Reworking a nanobody for a HicB-like antitoxin, one variant at a time

The target is a HicB-like antitoxin domain-containing protein from Pseudomonas, and the binder is a nanobody, a small single-domain antibody. All the structures here are computer models, and every stated effect on binding comes from a computed interface score, with no experiment behind it.

Target sequence: MHYPIIIEWGDERTAPGIEIPDIPGAVTAGATFEEAYDAAIEIVQTLLQKIRAEGLQIPLPTSVNKHRDNPEFAGRGWGMLKI

Starting binder sequence: QVQLVESGGGSVQAGGSLRLSCAASGTVSNIILLGWFRQAPGKEREGVAALFVRNGPTYYADSVKGRFTVSLDNAKNTVYLQMNSLKPEDTALYYCAALTQGYRGGSISRINEYWGQGTQVTVSA

Backbone model:
């Protein structure tokens, strides 16, 4: 499964970070983008595993194009998180 | 830390309705998911309904779809479960649970679980 992600690349003053629109409230940050990305994989895998273990349907990924129309995400950078 | 307190359980005849409440307190800003879970005697715990706190979708077990509705009062950090058309099979101890994000090694990469004490729902034929 491929979840669209919002990427904050960071700079000297701000840490890189990731938001996952199809998993509302899930955000990660790290000293590097790679750390934020690896944390996002672990967070999503753990969350989906716990939801499935309780017999509930999991949040499914949607397309980046659906999220680009949301004004809260205007002007943001996009990537994909493979799960 | 998150603390969860359930209320609203009780006894009702089949076809009746109950509304459960679960108030969340503590570091509630870290909550990603709030949900209702149940366990009948001799059975494994199962998820009933859940929602993502931040404008997210709701999810239901197939056995309760169309009968149960989960909702959130964001201002009070309280999740509700409206249970309609109750059946004897819905008899169980109902728990509220929260999944939160936390830190590991300086990154936000940890999911924590918090559970309430449970509230009994008994549905008689």
């Amino acid at each position: 499964m491929h979840y669209p992600i919002i990427i904050e690349w960071g700079d000297e003053r701000t840490a890189p970070g990731i938001e996952i629109p199809d998993i509302p409230g899930a955000v990660t940050a790290g000293a590097t983008f790679e750390e934020a990305y690896d944390a996002a994989i672990e967070i999503v895998q753990t969350l989906l595993q716990k939801i499935r273990a309780e017999g509930l349907q999991i949040p499914l990924p949607t397309s980046v194009n659906k999220h680009r129309d949301n004004p809260e995400f205007a002007g943001r950078g996009w990537g994909m998180l493979k799960i | 830390q998150v603390q969860l307190v359930e209320s609203g359980g009780g006894s009702v005849q089949a076809g009746g309705s109950l509304r459960l409440s679960c108030a969340a307190s503590g570091t509630v800003s870290n909550i990603i998911l709030l949900g209702w879970f149940r366990q009948a005697p001799g059975k494994e715990r199962e998820g009933v309904a859940a929602l993502f706190v931040r404008n997210g979708p709701t999810y239901y077990a197939d056995s309760v779809k169309g009968r149960f509705t989960v909702s959130l009062d964001n201002a009070k950090n309280t999740v509700y479960l409206q249970m309609n058309s109750l059946k004897p099979e819905d008899t169980a101890l109902y728990y509220c649970a929260a999944l939160t994000q936390g830190y590991r090694g300086g990154s936000i990469s940890r999911i924590n679980e918090y559970w309430g004490q449970g509230t009994q729902v008994t549905v008689s034929a």

Residues are numbered sequentially along each chain, not by an antibody numbering scheme. In the model, the binder sits on a target helix running from A39 to E54, the neighbouring strand at V27 to A29, and loops around I23 to A26 and L56 to P59. From the binder's CDR2, F52 rests against the target's I23, P24, L47 and P59, while Y59 covers Q57, I58 and P59. L33 in CDR1 meets I51. In CDR3, L99 and I111 lie along the helix, Q101 reaches A26, I43 and the backbone of V27, and two charged residues form salt bridges: R104 with E42, and E113 with K50. The framework adds R45, paired with E54. Each variant below is built on the current lead, the best design so far, which at first is this starting binder.

Problem: S109 is a small polar residue in the binder's CDR3, resting on the target's A39. Determine whether predicted binding rises after S109N.

Solution: No, it stays flat, so the lead is unchanged. N109 still rests on A39. Asparagine is also small and polar, which probably explains why so little changes.

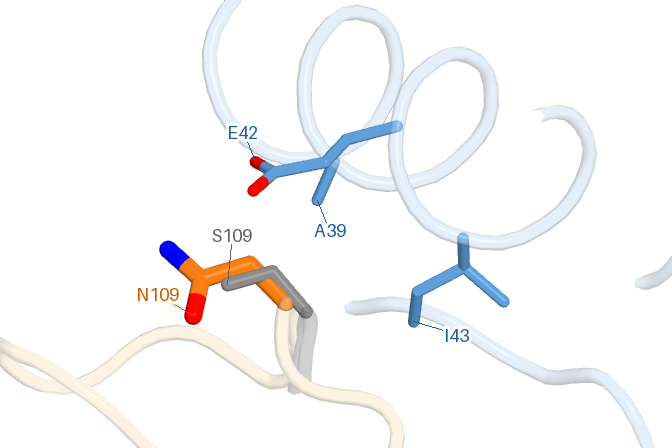
S109N in close-up, with the old side chain in gray, the new one in orange and the target's A39, E42 and I43 in blue. Dashes in these pictures mark polar contacts in a single prediction; the text counts only contacts that most of the models share.

Problem: This variant combines three substitutions. In CDR1, I32 lightly touches the target's P24, G25 and A26; in CDR2, F52 covers I23, P24, L47 and P59; in CDR3, S109 sits on A39. True or false: I32L/F52Y/S109N would cost the binder some of its predicted binding to the target.

Solution: False; predicted binding is retained, though not improved, and the lead stays. L32 settles on G25 and A26, and N109 keeps A39, but Y52 holds only P24 and P59. Elsewhere, the binder's F37 gains L56, while its E113 comes close to the target's E54, a pairing of like charges. Gains and losses may simply offset each other.

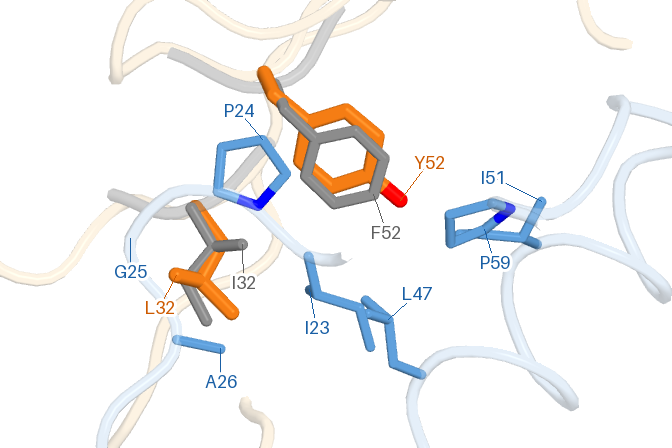
I32L and F52Y in close-up, with the target's I23, P24, G25, A26, L47, I51 and P59.

Problem: F52 in CDR2 is surrounded by the target's I23, P24, L47 and P59, a largely greasy set of neighbours. Hey, F52D: good idea or bad idea for predicted binding?

Solution: Bad idea; predicted binding drops sharply, and the lead keeps F52. The model finds no reliable placement for the variant, so there are no new contacts to read. The likely reason is that aspartate puts a negative charge where a nonpolar ring had been.

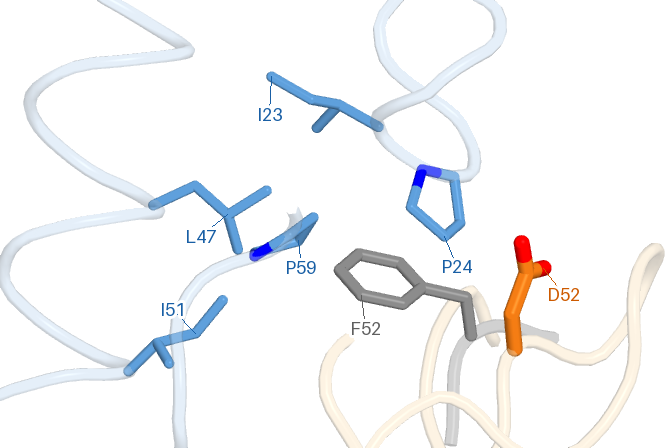
F52D in close-up, with the target's I23, P24, L47, I51 and P59.

Problem: Now L33 in CDR1, which touches the target's I51, changes together with F52 and with G56, a CDR2 residue that only grazes P24. Is L33T/F52Y/G56E likely to strengthen binding?

Solution: No, it probably weakens it, and the lead stands. The pose is again unreliable. Threonine is smaller and more polar than leucine, which may suit I51 poorly, but the three substitutions arrive together and the blame cannot be divided.

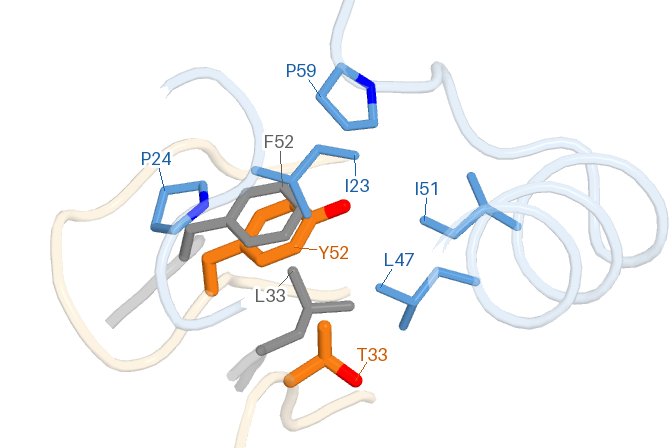
L33T and F52Y in close-up, with the target's I23, P24, L47, I51 and P59.

Problem: I32 in CDR1 makes light contact with the target's P24, G25 and A26. For the I32W variant, indicate the direction of any change in predicted binding to the target.

Solution: Steeply downward: predicted binding deteriorates badly, and I32 stays in the lead. No trustworthy pose emerges. Tryptophan is much larger than isoleucine, so a lack of room beside this loop is a plausible cause.

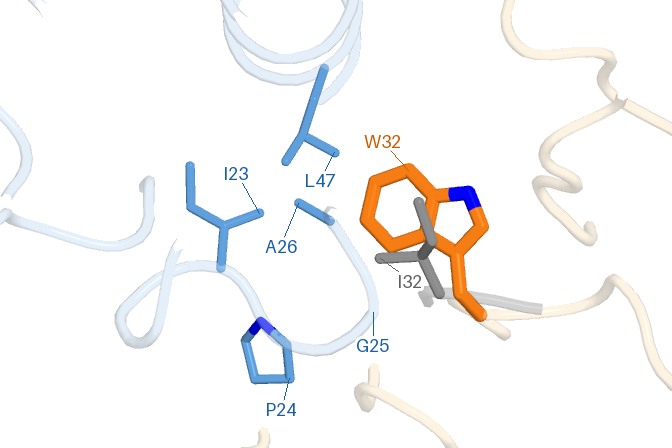
I32W in close-up, with the target's I23, P24, G25, A26 and L47.

Problem: Here A50 in CDR2, which just reaches the target's L56, changes along with two CDR3 residues: I111, lying against I43, T46 and K50, and E113, which touches K50 and forms a salt bridge with it. Can you please tell me, is the A50L/I111F/E113S variant better, worse, or the same as the current lead for predicted binding?

Solution: Worse, by a wide margin, so none of the three is carried forward. The model offers no dependable pose. Serine cannot replace glutamate's charge opposite K50, which may contribute, but nothing here separates that from the other two substitutions.

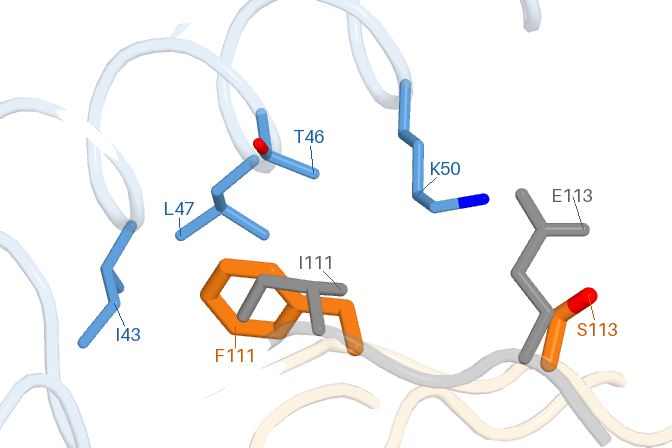
I111F and E113S in close-up, with the target's I43, T46, L47 and K50.

Problem: Back to F52 in CDR2, still against the target's I23, P24, L47 and P59. Determine whether predicted binding rises after F52W, which keeps an aromatic side chain but enlarges it.

Solution: No, it falls, and F52 remains in the lead. The model cannot place the variant with confidence. Tryptophan is nonpolar enough for the site, so its extra bulk is the likelier problem.

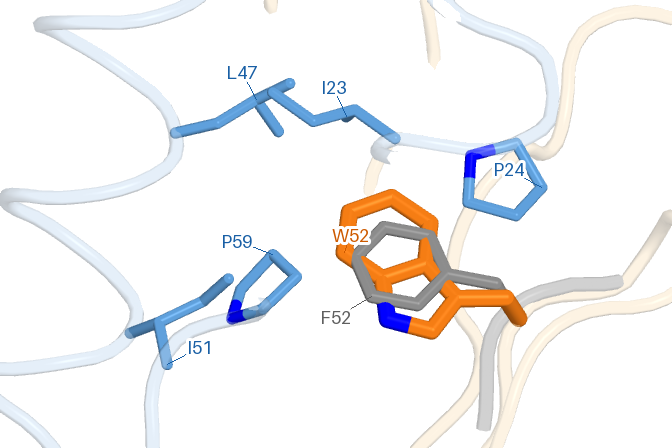
F52W in close-up, with the target's I23, P24, L47, I51 and P59.

Problem: The next variant changes L33, which touches the target's I51; F52, with its contacts to I23, P24, L47 and P59; and R54, a CDR2 residue resting on P24. True or false: L33F/F52W/R54V would cost the binder some of its predicted binding to the target.

Solution: True, and the predicted loss is large. The lead does not change, and the pose is too uncertain to interpret. F52W also did poorly alone, so it may well contribute here, but the shares of L33F and R54V remain unknown.

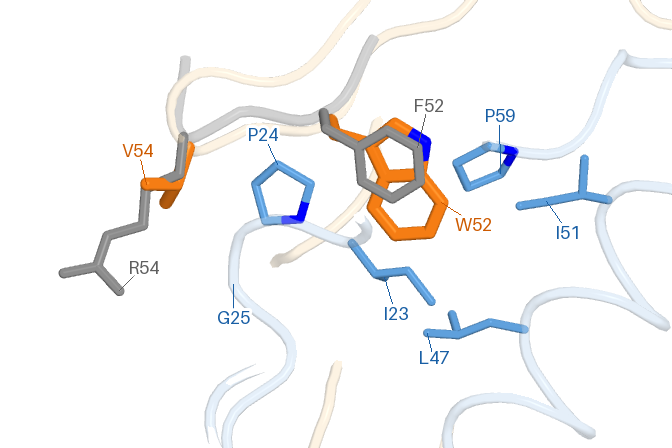
F52W and R54V in close-up, with the target's I23, P24, G25, L47, I51 and P59.

Problem: S107 in CDR3 only lightly touches the target's A29 and G30, where strand gives way to loop. Hey, S107Y: good idea or bad idea for predicted binding?

Solution: Good idea, predicted affinity rises, and Y107 enters the lead. The tyrosine lies against A29, G30 and A31, while the binder's S109 gives up its contact with A39. A large aromatic side chain probably covers these small residues better than serine could.

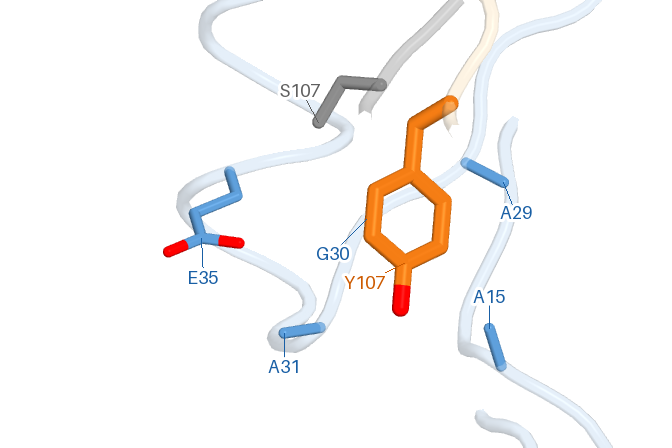
S107Y in close-up, with the target's A15, A29, G30, A31 and E35.

Problem: Q101 in CDR3 touches the target's A26, and its side chain hydrogen-bonds to the backbone of V27. Is Q101L likely to strengthen binding, given that leucine cannot make that bond?

Solution: Yes, likely, and L101 joins the lead. L101 itself makes only light contact with G25, A26, V27 and I43. Around it, the binder's I32 gains G25 and L47 and Y107 gains A15, while L99 loses L47 and I111 loses K50. The contacts do not fully explain the gain; a nonpolar side chain of this size may simply suit the mostly nonpolar surroundings.

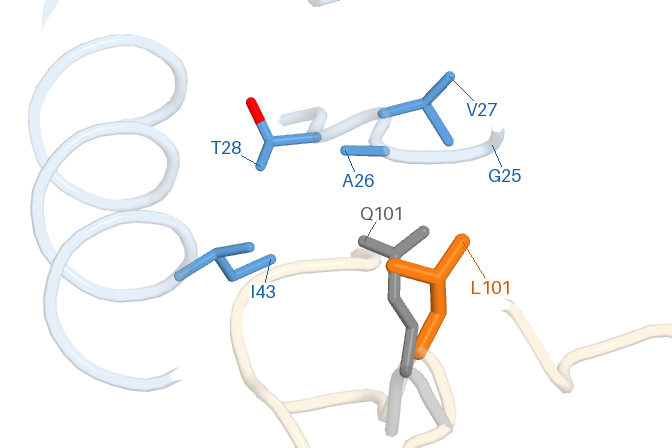
Q101L in close-up, with the target's G25, A26, V27, T28 and I43.

Problem: L101 now lightly touches the target's G25, A26, V27 and I43. For the L101V variant, which trims that side chain slightly, indicate the direction of any change in predicted binding to the target.

Solution: Downward: predicted binding deteriorates severely, and the lead keeps L101. No reliable pose comes back. Valine is just as nonpolar but shorter, so reach may matter here, though such a large drop from so small a change is hard to account for.

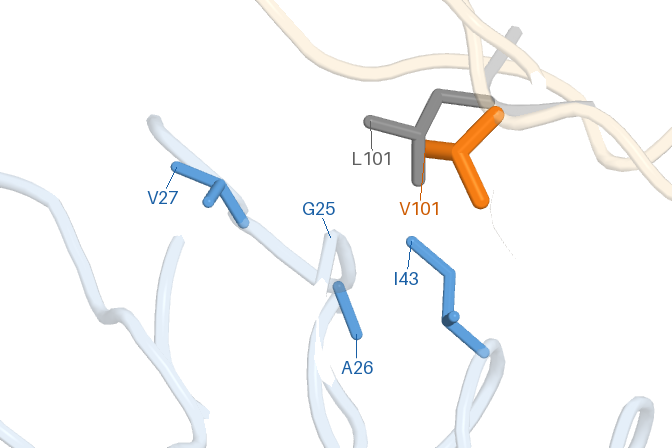
L101V in close-up, with the target's G25, A26, V27 and I43.

Problem: In the current lead, R54 in CDR2 has slight contact with the target's P24 and G25. Can you please tell me, is the R54K variant better, worse, or the same as the current lead for predicted binding?

Solution: The same, so R54 stays for now. K54 rests on P24 and G25 and adds a salt bridge with the target's E19. Both side chains are positively charged, which fits the small effect, and the new salt bridge brings no visible gain.

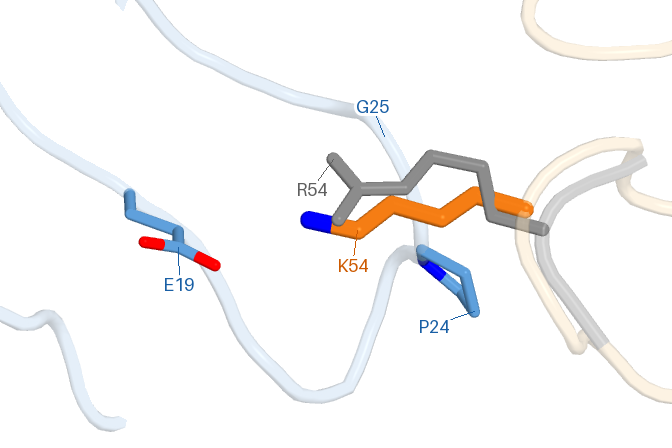
R54K in close-up, with the target's E19, P24 and G25.

Problem: R104 in CDR3 forms a salt bridge with the target's E42. Determine whether predicted binding rises after R104Y.

Solution: No, it falls, and R104 is kept. Y104 has no lasting contact with the target. The binder's L101 gains I43, but Y59 loses I58, Y107 loses A15 and I108 loses V27. Tyrosine carries no positive charge to pair with E42, the likeliest reason for the drop.

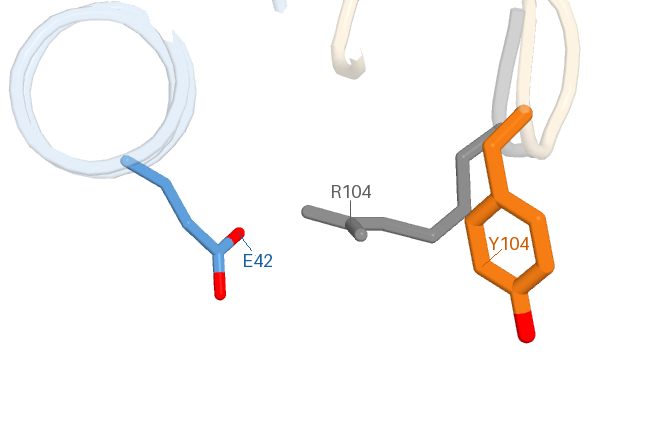
R104Y in close-up, with the target's E42.

Problem: Three substitutions come together again. In the lead, I32 touches the target's G25 and L47, R54 slightly touches P24 and G25, and L99 in CDR3 rests on K50. True or false: I32L/R54K/L99Y would cost the binder some of its predicted binding to the target.

Solution: False; it gains predicted binding, and all three substitutions enter the lead. L32 meets G25 and A26, K54 touches P24 and G25 and forms salt bridges with E19 and E72, and Y99 covers both L47 and K50. The binder's Y59 loses I58. The wider reach of Y99 may help, but the gain belongs to the trio.

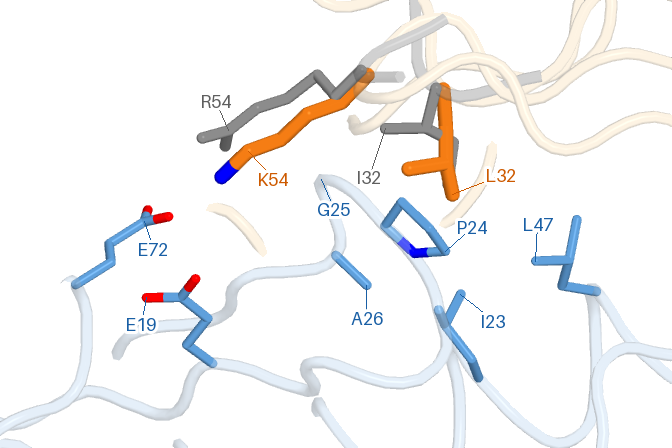
I32L and R54K in close-up, with the target's E19, I23, P24, G25, A26, L47 and E72.

Problem: Y99 now lies on the target's L47 and K50. Hey, Y99L: good idea or bad idea for predicted binding, since it restores the earlier leucine while leaving L32 and K54 in place?

Solution: Neither, really. Predicted binding holds steady, and Y99 stays in the lead. L99 reaches the same L47 and K50, and the binder's Y59 regains I58. Both side chains can cover nonpolar surface, so the tyrosine is probably not the sole source of the previous gain.

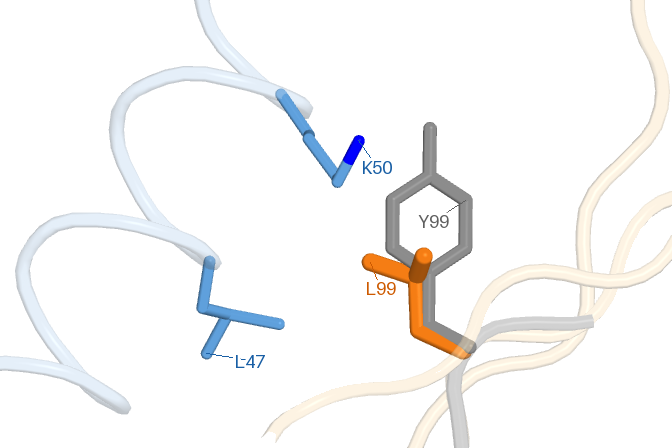
Y99L in close-up, with the target's L47 and K50.

Problem: This variant alters P57 in CDR2, which touches the target's P24; Y99, on L47 and K50; and I108 in CDR3, which touches V27 and, through its backbone, hydrogen-bonds with A29. Is P57Y/Y99Q/I108W likely to strengthen binding?

Solution: No, it probably weakens it a great deal, and the lead is untouched. The model gives no dependable pose. Glutamine is more polar than tyrosine and tryptophan much bulkier than isoleucine, so either could hurt, but the combination hides which one does.

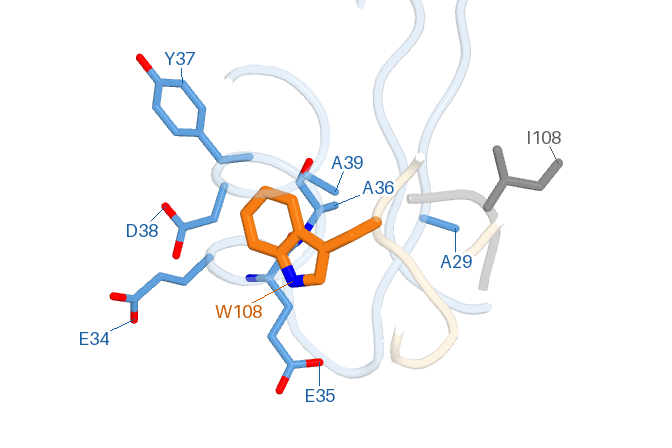
I108W in close-up, laid onto the earlier design's pose, with the target's A29, E34, E35, A36, Y37, D38 and A39.

Problem: S109 in CDR3 now has light contact with the target's A39, E42 and I43. For the S109K variant, indicate the direction of any change in predicted binding to the target.

Solution: No directional change, so S109 remains. K109 rests on A39 and forms a salt bridge with the target's E35. The opposite charges make that pairing reasonable, yet the contacts do not show why it adds nothing.

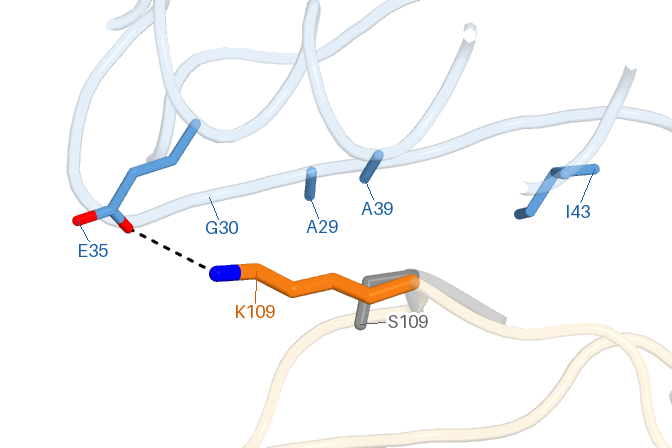
S109K in close-up, with the target's A29, G30, E35, A39 and I43.

Problem: L33 in CDR1 touches the target's I51. Can you please tell me, is the L33F variant better, worse, or the same as the current lead for predicted binding?

Solution: Better, and F33 becomes part of the lead. It touches L56 as well as I51. Elsewhere in the binder, L32 gains L47, Y59 gains I58 and Y99 gains I51. Phenylalanine's larger nonpolar surface probably suits these two greasy target residues.

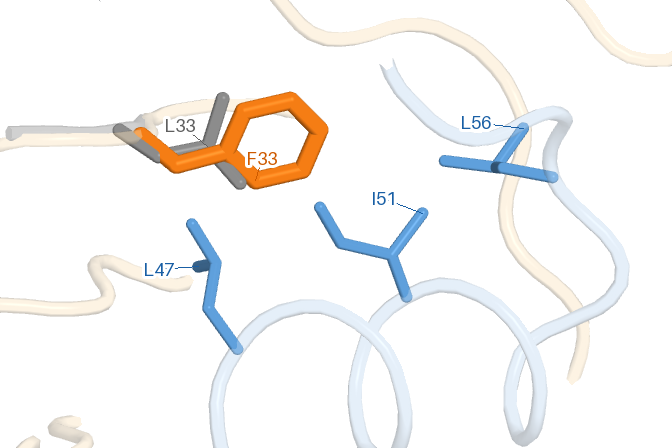
L33F in close-up, with the target's L47, I51 and L56.

That last variant is the overall best, with a predicted improvement over the starting binder that is large. It carries I32L, L33F, R54K, L99Y, Q101L and S107Y.

Final binder sequence: QVQLVESGGGSVQAGGSLRLSCAASGTVSNILFLGWFRQAPGKEREGVAALFVKNGPTYYADSVKGRFTVSLDNAKNTVYLQMNSLKPEDTALYYCAAYTLGYRGGYISRINEYWGQGTQVTVSA

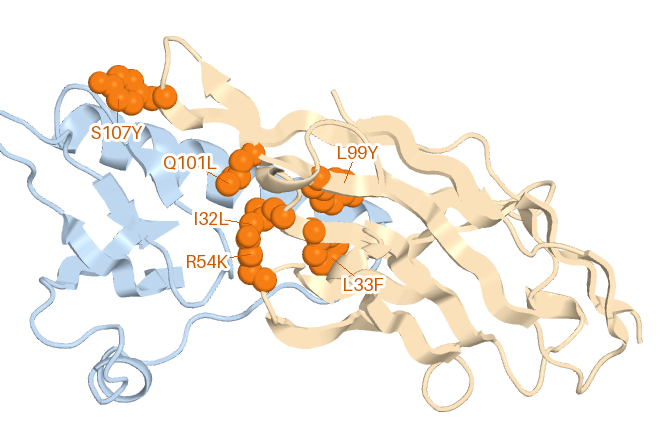
The whole final complex, with the target in pale blue, the binder in pale orange and the side chains that differ from the start as orange spheres.

What does this target want from a binder? The predictions favor a nonpolar core with well-judged sizes. Position 52 wants phenylalanine against I23, P24, L47 and P59: aspartate and tryptophan both lose, while tyrosine is tolerated in one combination and sits in a losing one. Position 33 favors phenylalanine over leucine beside I51 and L56, at least in the final setting. Position 32 suits a medium-sized nonpolar residue, isoleucine or leucine, and not tryptophan. Position 101 favors leucine over both glutamine and the shorter valine.

Along the rest of CDR3, the predictions favor a tyrosine at 107 to cover A29, G30 and A31. Position 99 accepts tyrosine or leucine against L47 and K50, and glutamine there appears only in a losing combination. Position 109 is forgiving: serine, asparagine and lysine come out about even.

Charge seems to matter most where it already has a partner. R104 opposite E42 is worth keeping, and E113 opposite K50 probably is too, although its removal was tested only alongside other changes. At 54, arginine and lysine look interchangeable, and new salt bridges at 54 or 109 bring no clear benefit by themselves. F37, R45, G47 and Y59 also hold the final interface but were never varied, so their importance is untested. The main things to avoid are a charge in the greasy pocket around position 52 and extra bulk at 32 or 52.